Q: The target is a LuxR-family regulatory protein from the Terrabacteria group, possibly a single domain: MTRTGADIRALPPGADASLDRLSPREREVAALVTLGLSDREISDRLVISRRTAESHVAHILAKLGFTSRVQVAAHMTRCLEGLPKR

The starting nanobody, numbered sequentially along its chain: QVQLQESGGGLVQPGGSLRLSCAASGDVIRLDITGWYRQAPGHQRELVAVKLSSGSTAYTESVKGRFTISRDNARKMVYLQMNSLKPEDTAVYYCNAEATVRRGSGTGTYWYWGQGTQVTVSS

Backbone model:
Amino acid sequence: MTRTGADIRALPPGADASLDRLSPREREVAALVTLGLSDREISDRLVISRRTAESHVAHILAKLGFTSRVQVAAHMTRCLEGLPKR
Amino acid sequence: QVQLQESGGGLVQPGGSLRLSCAASGDVIRLDITGWYRQAPGHQRELVAVKLSSGSTAYTESVKGRFTISRDNARKMVYLQMNSLKPEDTAVYYCNAEATVRRGSGTGTYWYWGQGTQVTVSS
Repeated sequence: MTRTGADIRALPPGADASLDRLSPREREVAALVTLGLSDREISDRLVISRRTAESHVAHILAKLGFTSRVQVAAHMTRCLEGLPKR
Repeated sequence: QVQLQESGGGLVQPGGSLRLSCAASGDVIRLDITGWYRQAPGHQRELVAVKLSSGSTAYTESVKGRFTISRDNARKMVYLQMNSLKPEDTAVYYCNAEATVRRGSGTGTYWYWGQGTQVTVSS
């Protein structure tokens, strides 16, 4: 069993912890970033201000330890590489 | 325990259609964000479609107008309708979901992946 980040209790079987640090809204924003949506497109899709969308992207970068949107997209796709082995 | 299982893949000719299904089983209270990824031989893995908790959808550019993601929340099913299929759509398709599940006396929200289903578009 492989865990991302230490905790005292094991993850449920089959669960992936790679995005646990993100809030539910941040997970949605990360998916849209991965699809190549701009901050404006994200703001339109989620019906929020552009400034709020920008803030979500900045928080995602900080929480994941990244400096670019490309790194977010790569992170989302790399989690999938382990799944066929399960 | 919670599992995602895809079905509906197969061999189809260019221009054809397939509908992929993904069943979430186990003690799932609800599906929150759901999506489909694909990986073709020799290509990077890519997110194809996402359906947000609000019901909004978004797609990668190469499938817009051809693919439609949908979800049946009561049955915990996610679908991908793929029309006008092209050889470049050939890949293993994986569903993925953020799901709220019962865990002991409480709940948790976790990210789950399916095991994949092969789609081959060839003449």

Where does it sit?

A: It covers target helices carrying Arg27, Glu28, Leu35 and Arg45, and a loop from Arg9 to Asp20. CDR1, CDR2 and part of the framework face the helices, while CDR3 follows the loop. All structures and binding effects here are computed rather than measured.

Q: What do the nanobody substitutions Ser56→Thr in CDR2 and Tyr112→Trp in CDR3 do?

A: They are expected to help, and this mutant becomes the parent sequence. Thr56 rests against target Arg45, which serine only grazed. Trp112 keeps tyrosine's contacts with target Gly14 and Ala15, reaches Pro12 and hydrogen-bonds to the Pro13 backbone. Its larger ring and NH plausibly suit this loop, though either substitution could contribute.

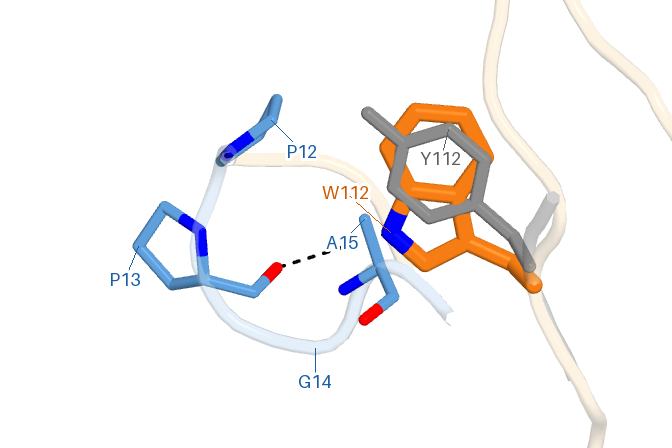
Tyr112→Trp beside target Pro12 to Ala15, with the old side chain gray, the new orange and the target blue. Only one of the repeated predictions is pictured each time, with dashes for its possible hydrogen bonds; the text counts only contacts that most of the models share.

Q: How about Leu52→Asn with Ser54→Tyr, both in CDR2?

A: Predicted binding is far weaker, with no reliable placement on the target. Leu52 lay against target Glu28, which Ser54 only brushed. Losing a nonpolar surface or adding a bulky ring could be responsible.

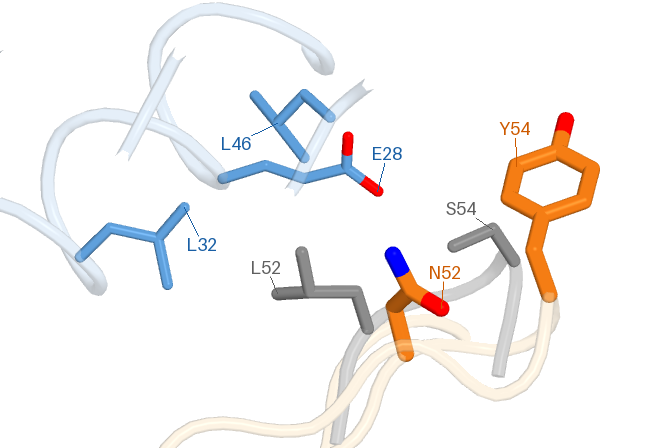
Leu52→Asn and Ser54→Tyr, overlaid on the parent pose near target Glu28, Leu32 and Leu46.

Q: And Trp111→Tyr with Trp112→Tyr in CDR3?

A: Predicted binding is about the same, so the parent stays. Tyr111 keeps the backbone hydrogen bond with target Asp16 and the contacts with Leu19 and Arg27, and now leans on Asp16 too. That may offset Tyr112 losing target Pro12 and Pro13.

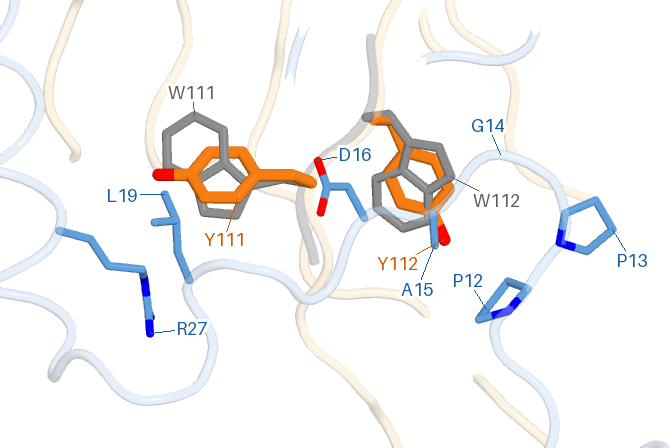
Trp111→Tyr and Trp112→Tyr beside target Pro12 to Asp16, Leu19 and Arg27.

Q: What comes of Leu52→Lys with Thr56→Ser?

A: They are expected to hurt badly, leaving the complex uncertain. The old residues met target Glu28 and Arg45, respectively. Since the starting design accommodates Ser56, lysine is the likelier cause, despite a charge opposite to Glu28's.

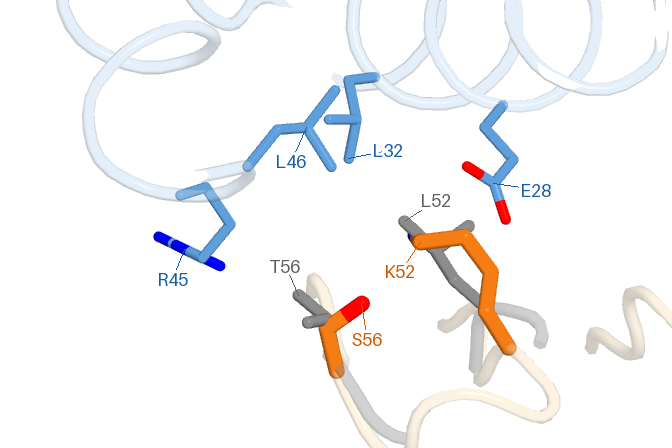
Leu52→Lys and Thr56→Ser, overlaid on the parent pose near target Glu28 and Arg45.

Q: What about Thr56→Tyr and Tyr59→Trp in CDR2?

A: Predicted binding is much weaker, and no dependable pose emerges. Thr56 sat against target Arg45, while Tyr59 skimmed Leu35. Both substitutions add bulk, perhaps more than fits.

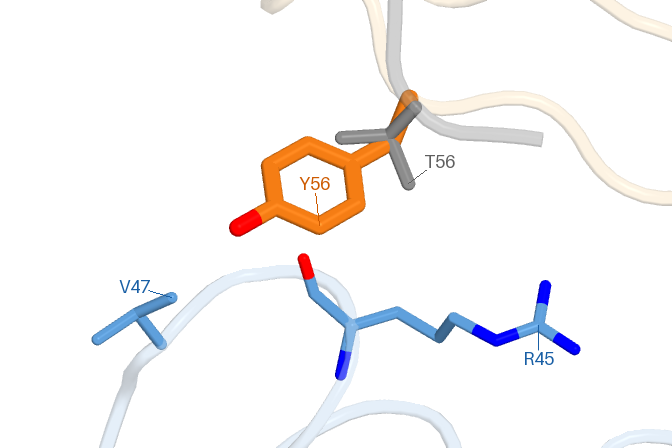
Thr56→Tyr near target Arg45 and Val47.

Q: How do Ser54→Asp and Tyr59→Leu fare?

A: They are expected to hurt. Both positions stay marginal, with Asp54 newly brushing target Arg25. Farther away, nanobody Arg103 and Trp112 lose their hydrogen bonds to the target loop, and Trp111 leaves Arg27. The local contacts don't explain why.

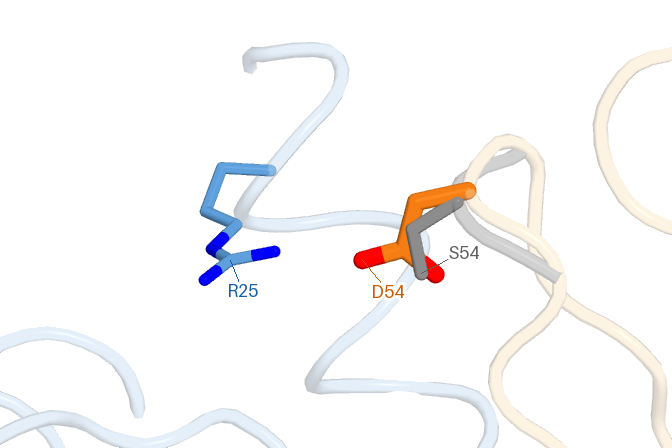
Ser54→Asp near target Arg25.

Q: What happens with Ala58→Val in CDR2 and Trp111→Val?

A: Predicted binding is far weaker, without a trustworthy pose. Ala58 lay at the edge of target Leu32, Leu35 and Arg45, where valine may crowd. Val111 also lacks the ring that covered target Leu19 and Arg27.

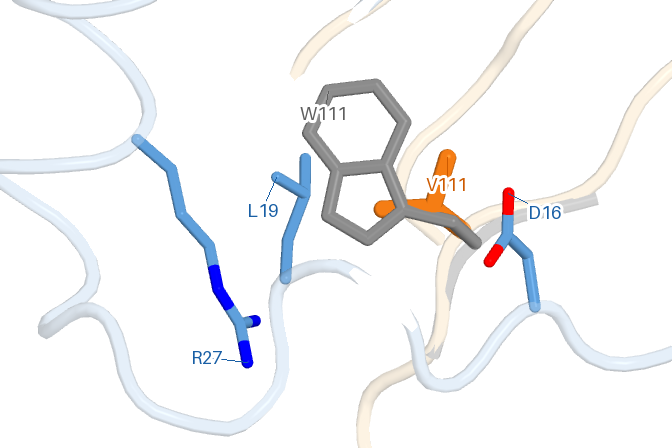
Trp111→Val, overlaid on the parent pose near target Asp16, Leu19 and Arg27.

Q: And Ser53→Lys in CDR2 with Trp112→Leu?

A: This pair is expected to hurt. Lys53 only grazes target Glu28, as serine does in this parent. Leu112 loses all of tryptophan's steady contacts, and nanobody Arg103 and Tyr110 also loosen, suggesting that the ring helps seat CDR3.

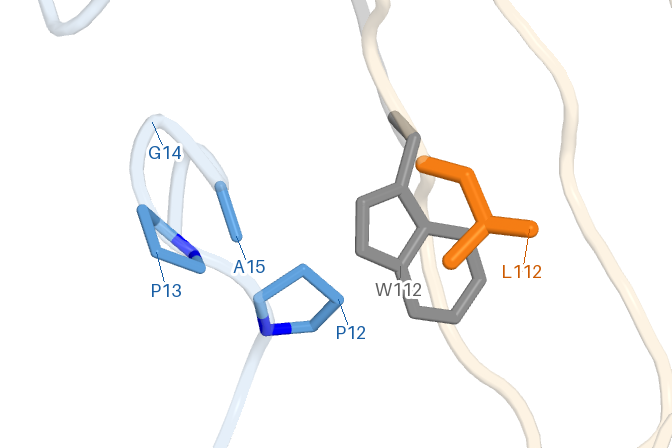
Trp112→Leu beside target Pro12 to Ala15.

Q: What do Leu52→Pro and Trp112→Arg do?

A: Predicted binding is much weaker, and the nanobody's position is unresolved. Proline may distort CDR2 beside target Glu28, while flexible, charged arginine may be a poor replacement for the ring along target Pro12 to Ala15.

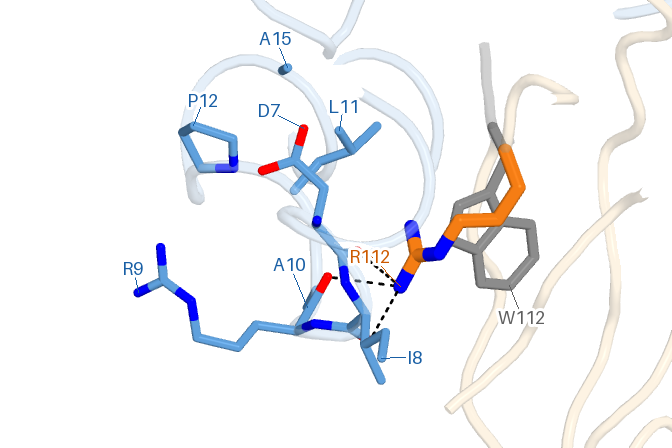
Trp112→Arg near target Asp7 to Pro12 and Ala15.

Q: How about Val101→Ile and Trp111→Phe in CDR3?

A: Predicted binding is stronger, and both enter the parent sequence. Ile101, one carbon larger, reaches target Pro12, where valine made no lasting contact. Phe111 keeps target Asp16 and Leu19, though it loses Arg27. Extra nonpolar contact at Pro12 may explain the gain, but neither substitution is isolated.

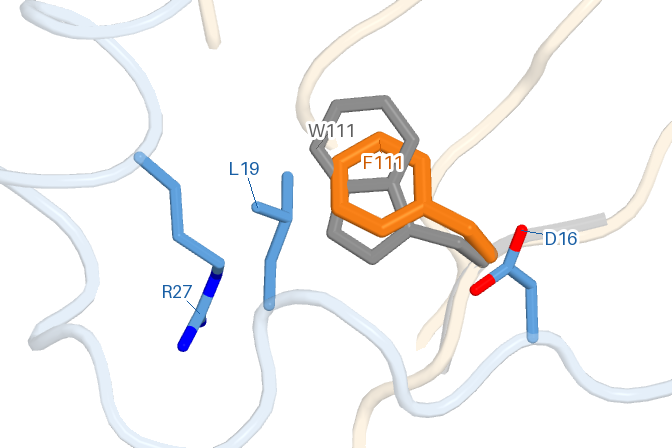
Trp111→Phe near target Asp16, Leu19 and Arg27.

Q: What about Leu52→Met with Arg103→Leu in CDR3?

A: They are expected to hurt. Met52 keeps target Glu28 and adds Leu32, but neighboring Ser53 loses its backbone hydrogen bond to Glu28. Leu103 gives up arginine's hydrogen bond to the target Ala10 backbone and its contact with Pro12. Those losses probably outweigh the added contact.

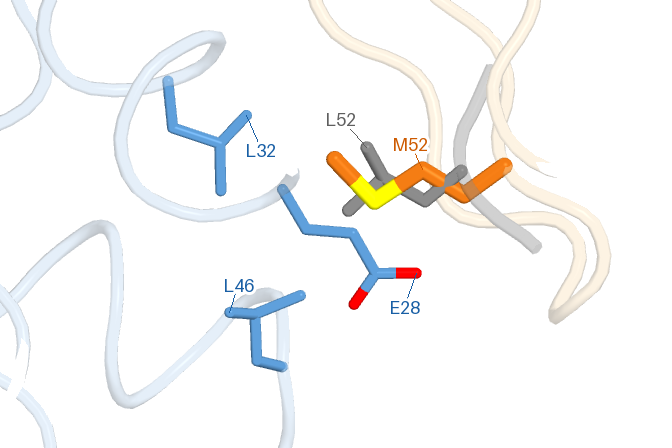
Leu52→Met near target Glu28, Leu32 and Leu46.

Q: And Ser53→Asn with Arg103→His?

A: Predicted binding is essentially unchanged, and the parent stays. Asn53 keeps the backbone hydrogen bond to target Glu28 but loses serine's side-chain bond. His103 preserves both of arginine's contacts and adds target Arg9, suggesting that a hydrogen-bond donor matters more here than arginine itself.

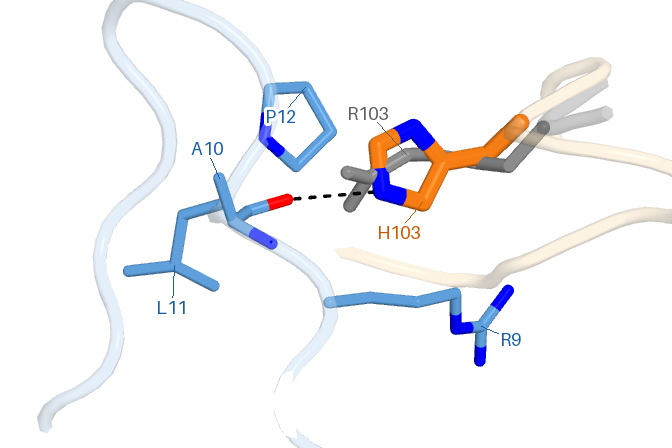
Arg103→His beside target Arg9 to Pro12.

Q: What comes of Ala58→Val with Phe111→Glu?

A: They are expected to hurt severely, with no reliable pose. Glutamate replaces a ring against target Leu19 with a negative charge near Asp16. However, Val58 appears in both mutants lacking a ring at 111, so it could explain either result.

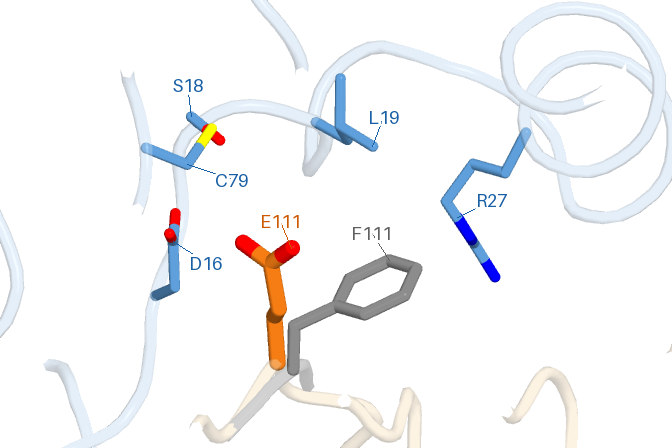
Phe111→Glu, overlaid on the parent pose near target Asp16, Leu19 and Arg27.

Q: How do Thr56→Ser and Tyr110→Asn in CDR3 fare?

A: Predicted binding is far weaker, and the placement is uncertain. Tyr110 covered target Leu11, Pro12 and Ala15, a nonpolar patch that small, polar asparagine probably suits poorly. Serine also removes a methyl group beside target Arg45.

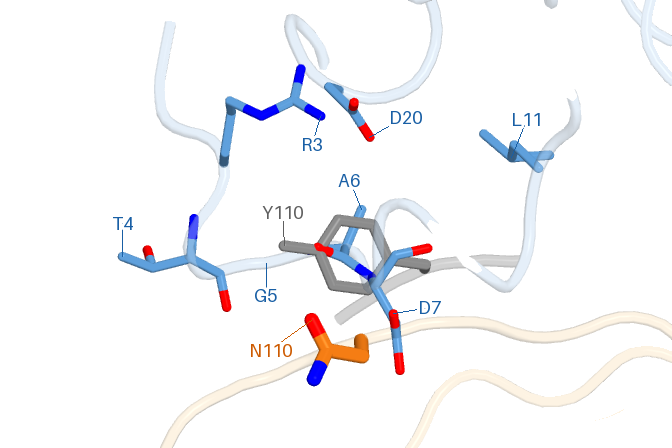
Tyr110→Asn near target Arg3 to Asp7, Leu11 and Asp20.

Q: What about Ile33→Leu in CDR1 and Thr100→Glu in CDR3?

A: They are expected to help and are carried forward. Leu33 meets target Arg27 and Glu28 as isoleucine did, and neither residue at 100 makes steady contact. Nanobody Val50 regains target Leu35, while Gln1 leaves Pro13. These contacts offer no clear explanation.

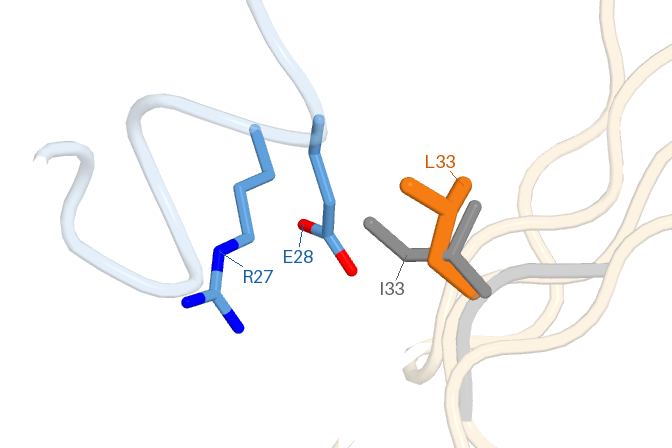
Ile33→Leu beside target Arg27 and Glu28.

Q: And Asp32→Asn in CDR1 with Thr109→Ser in CDR3?

A: Predicted binding is stronger, making this the parent sequence. The Ser109 backbone hydrogen-bonds to target Arg27, which threonine only skimmed, and nanobody Leu33 gains target Ala31. The smaller serine may allow a closer approach. Position 32 stays out of steady contact, though it could act indirectly.

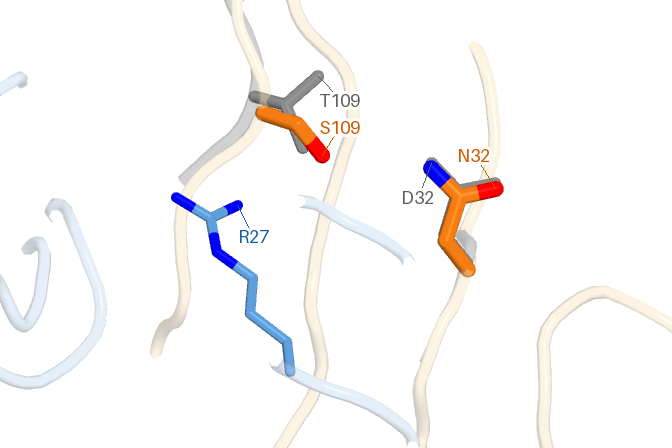
Thr109→Ser and Asp32→Asn, with target Arg27.

Q: What happens with Ser53→Met and Tyr110→Asn?

A: They are expected to hurt greatly. Met53 rests on target Glu28 and keeps the backbone hydrogen bond, but loses the side-chain one. Asn110 leaves target Leu11 and Pro12 and merely brushes Asp20, while nanobody Ile101 and Arg103 also lose hold of the loop. As both Asn110 mutants fare poorly, the tyrosine probably anchors this region.

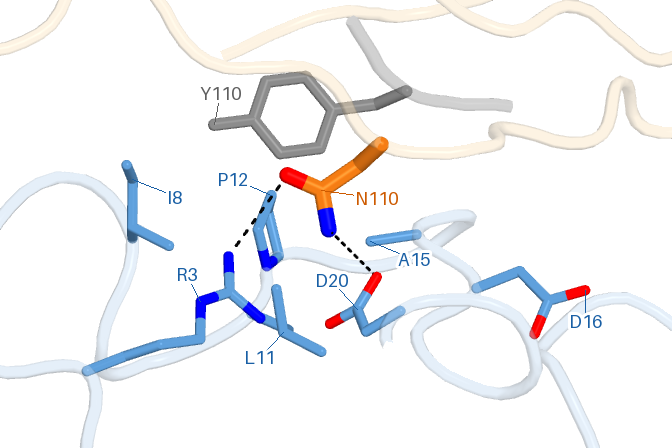
Tyr110→Asn near target Leu11, Pro12, Ala15 and Asp20.

Q: Which design is best overall?

A: The one combining Asp32→Asn, Ile33→Leu, Ser56→Thr, Thr100→Glu, Val101→Ile, Thr109→Ser, Trp111→Phe and Tyr112→Trp. Its predicted binding is far stronger than the starting design's, and its interface is modelled with confidence.

Final sequence: QVQLQESGGGLVQPGGSLRLSCAASGDVIRLNLTGWYRQAPGHQRELVAVKLSSGTTAYTESVKGRFTISRDNARKMVYLQMNSLKPEDTAVYYCNAEAEIRRGSGTGSYFWWGQGTQVTVSS

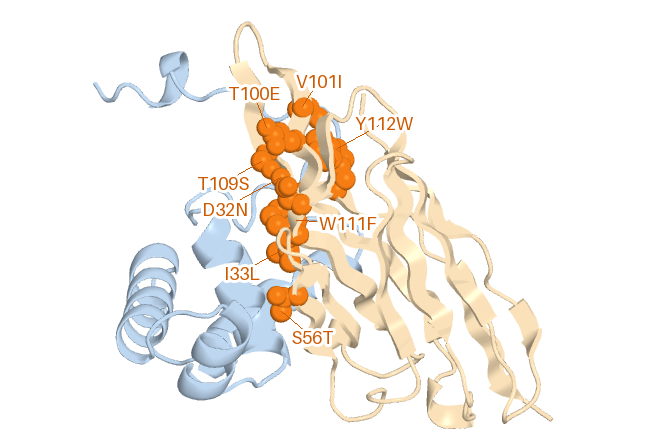
The final complex, with the target pale blue, the nanobody pale orange and the side chains that differ from the start as orange spheres.

Q: What does this target want from a binder?

A: The predictions favor aromatic CDR3 residues along the target loop: Tyr110 against Leu11 and Pro12, a ring at 111 against Leu19, and Trp112 along Pro12 to Ala15. Nearby, they favor nonpolar Ile101 at target Pro12 and a donor at 103, arginine or histidine, for the Ala10 backbone.

On the helices, the favored design sets Leu33, Leu52 and hydrogen-bonding Ser53 against target Glu28, and compact Thr56 against Arg45. Target Arg27 takes a salt bridge from Glu98 and a backbone hydrogen bond from Ser109.

The predictions disfavor removing the rings at 110 to 112, replacing Leu52, or adding bulk at 54, 56, 58 and 59. Since the substitutions come in pairs, each individual preference remains an inference.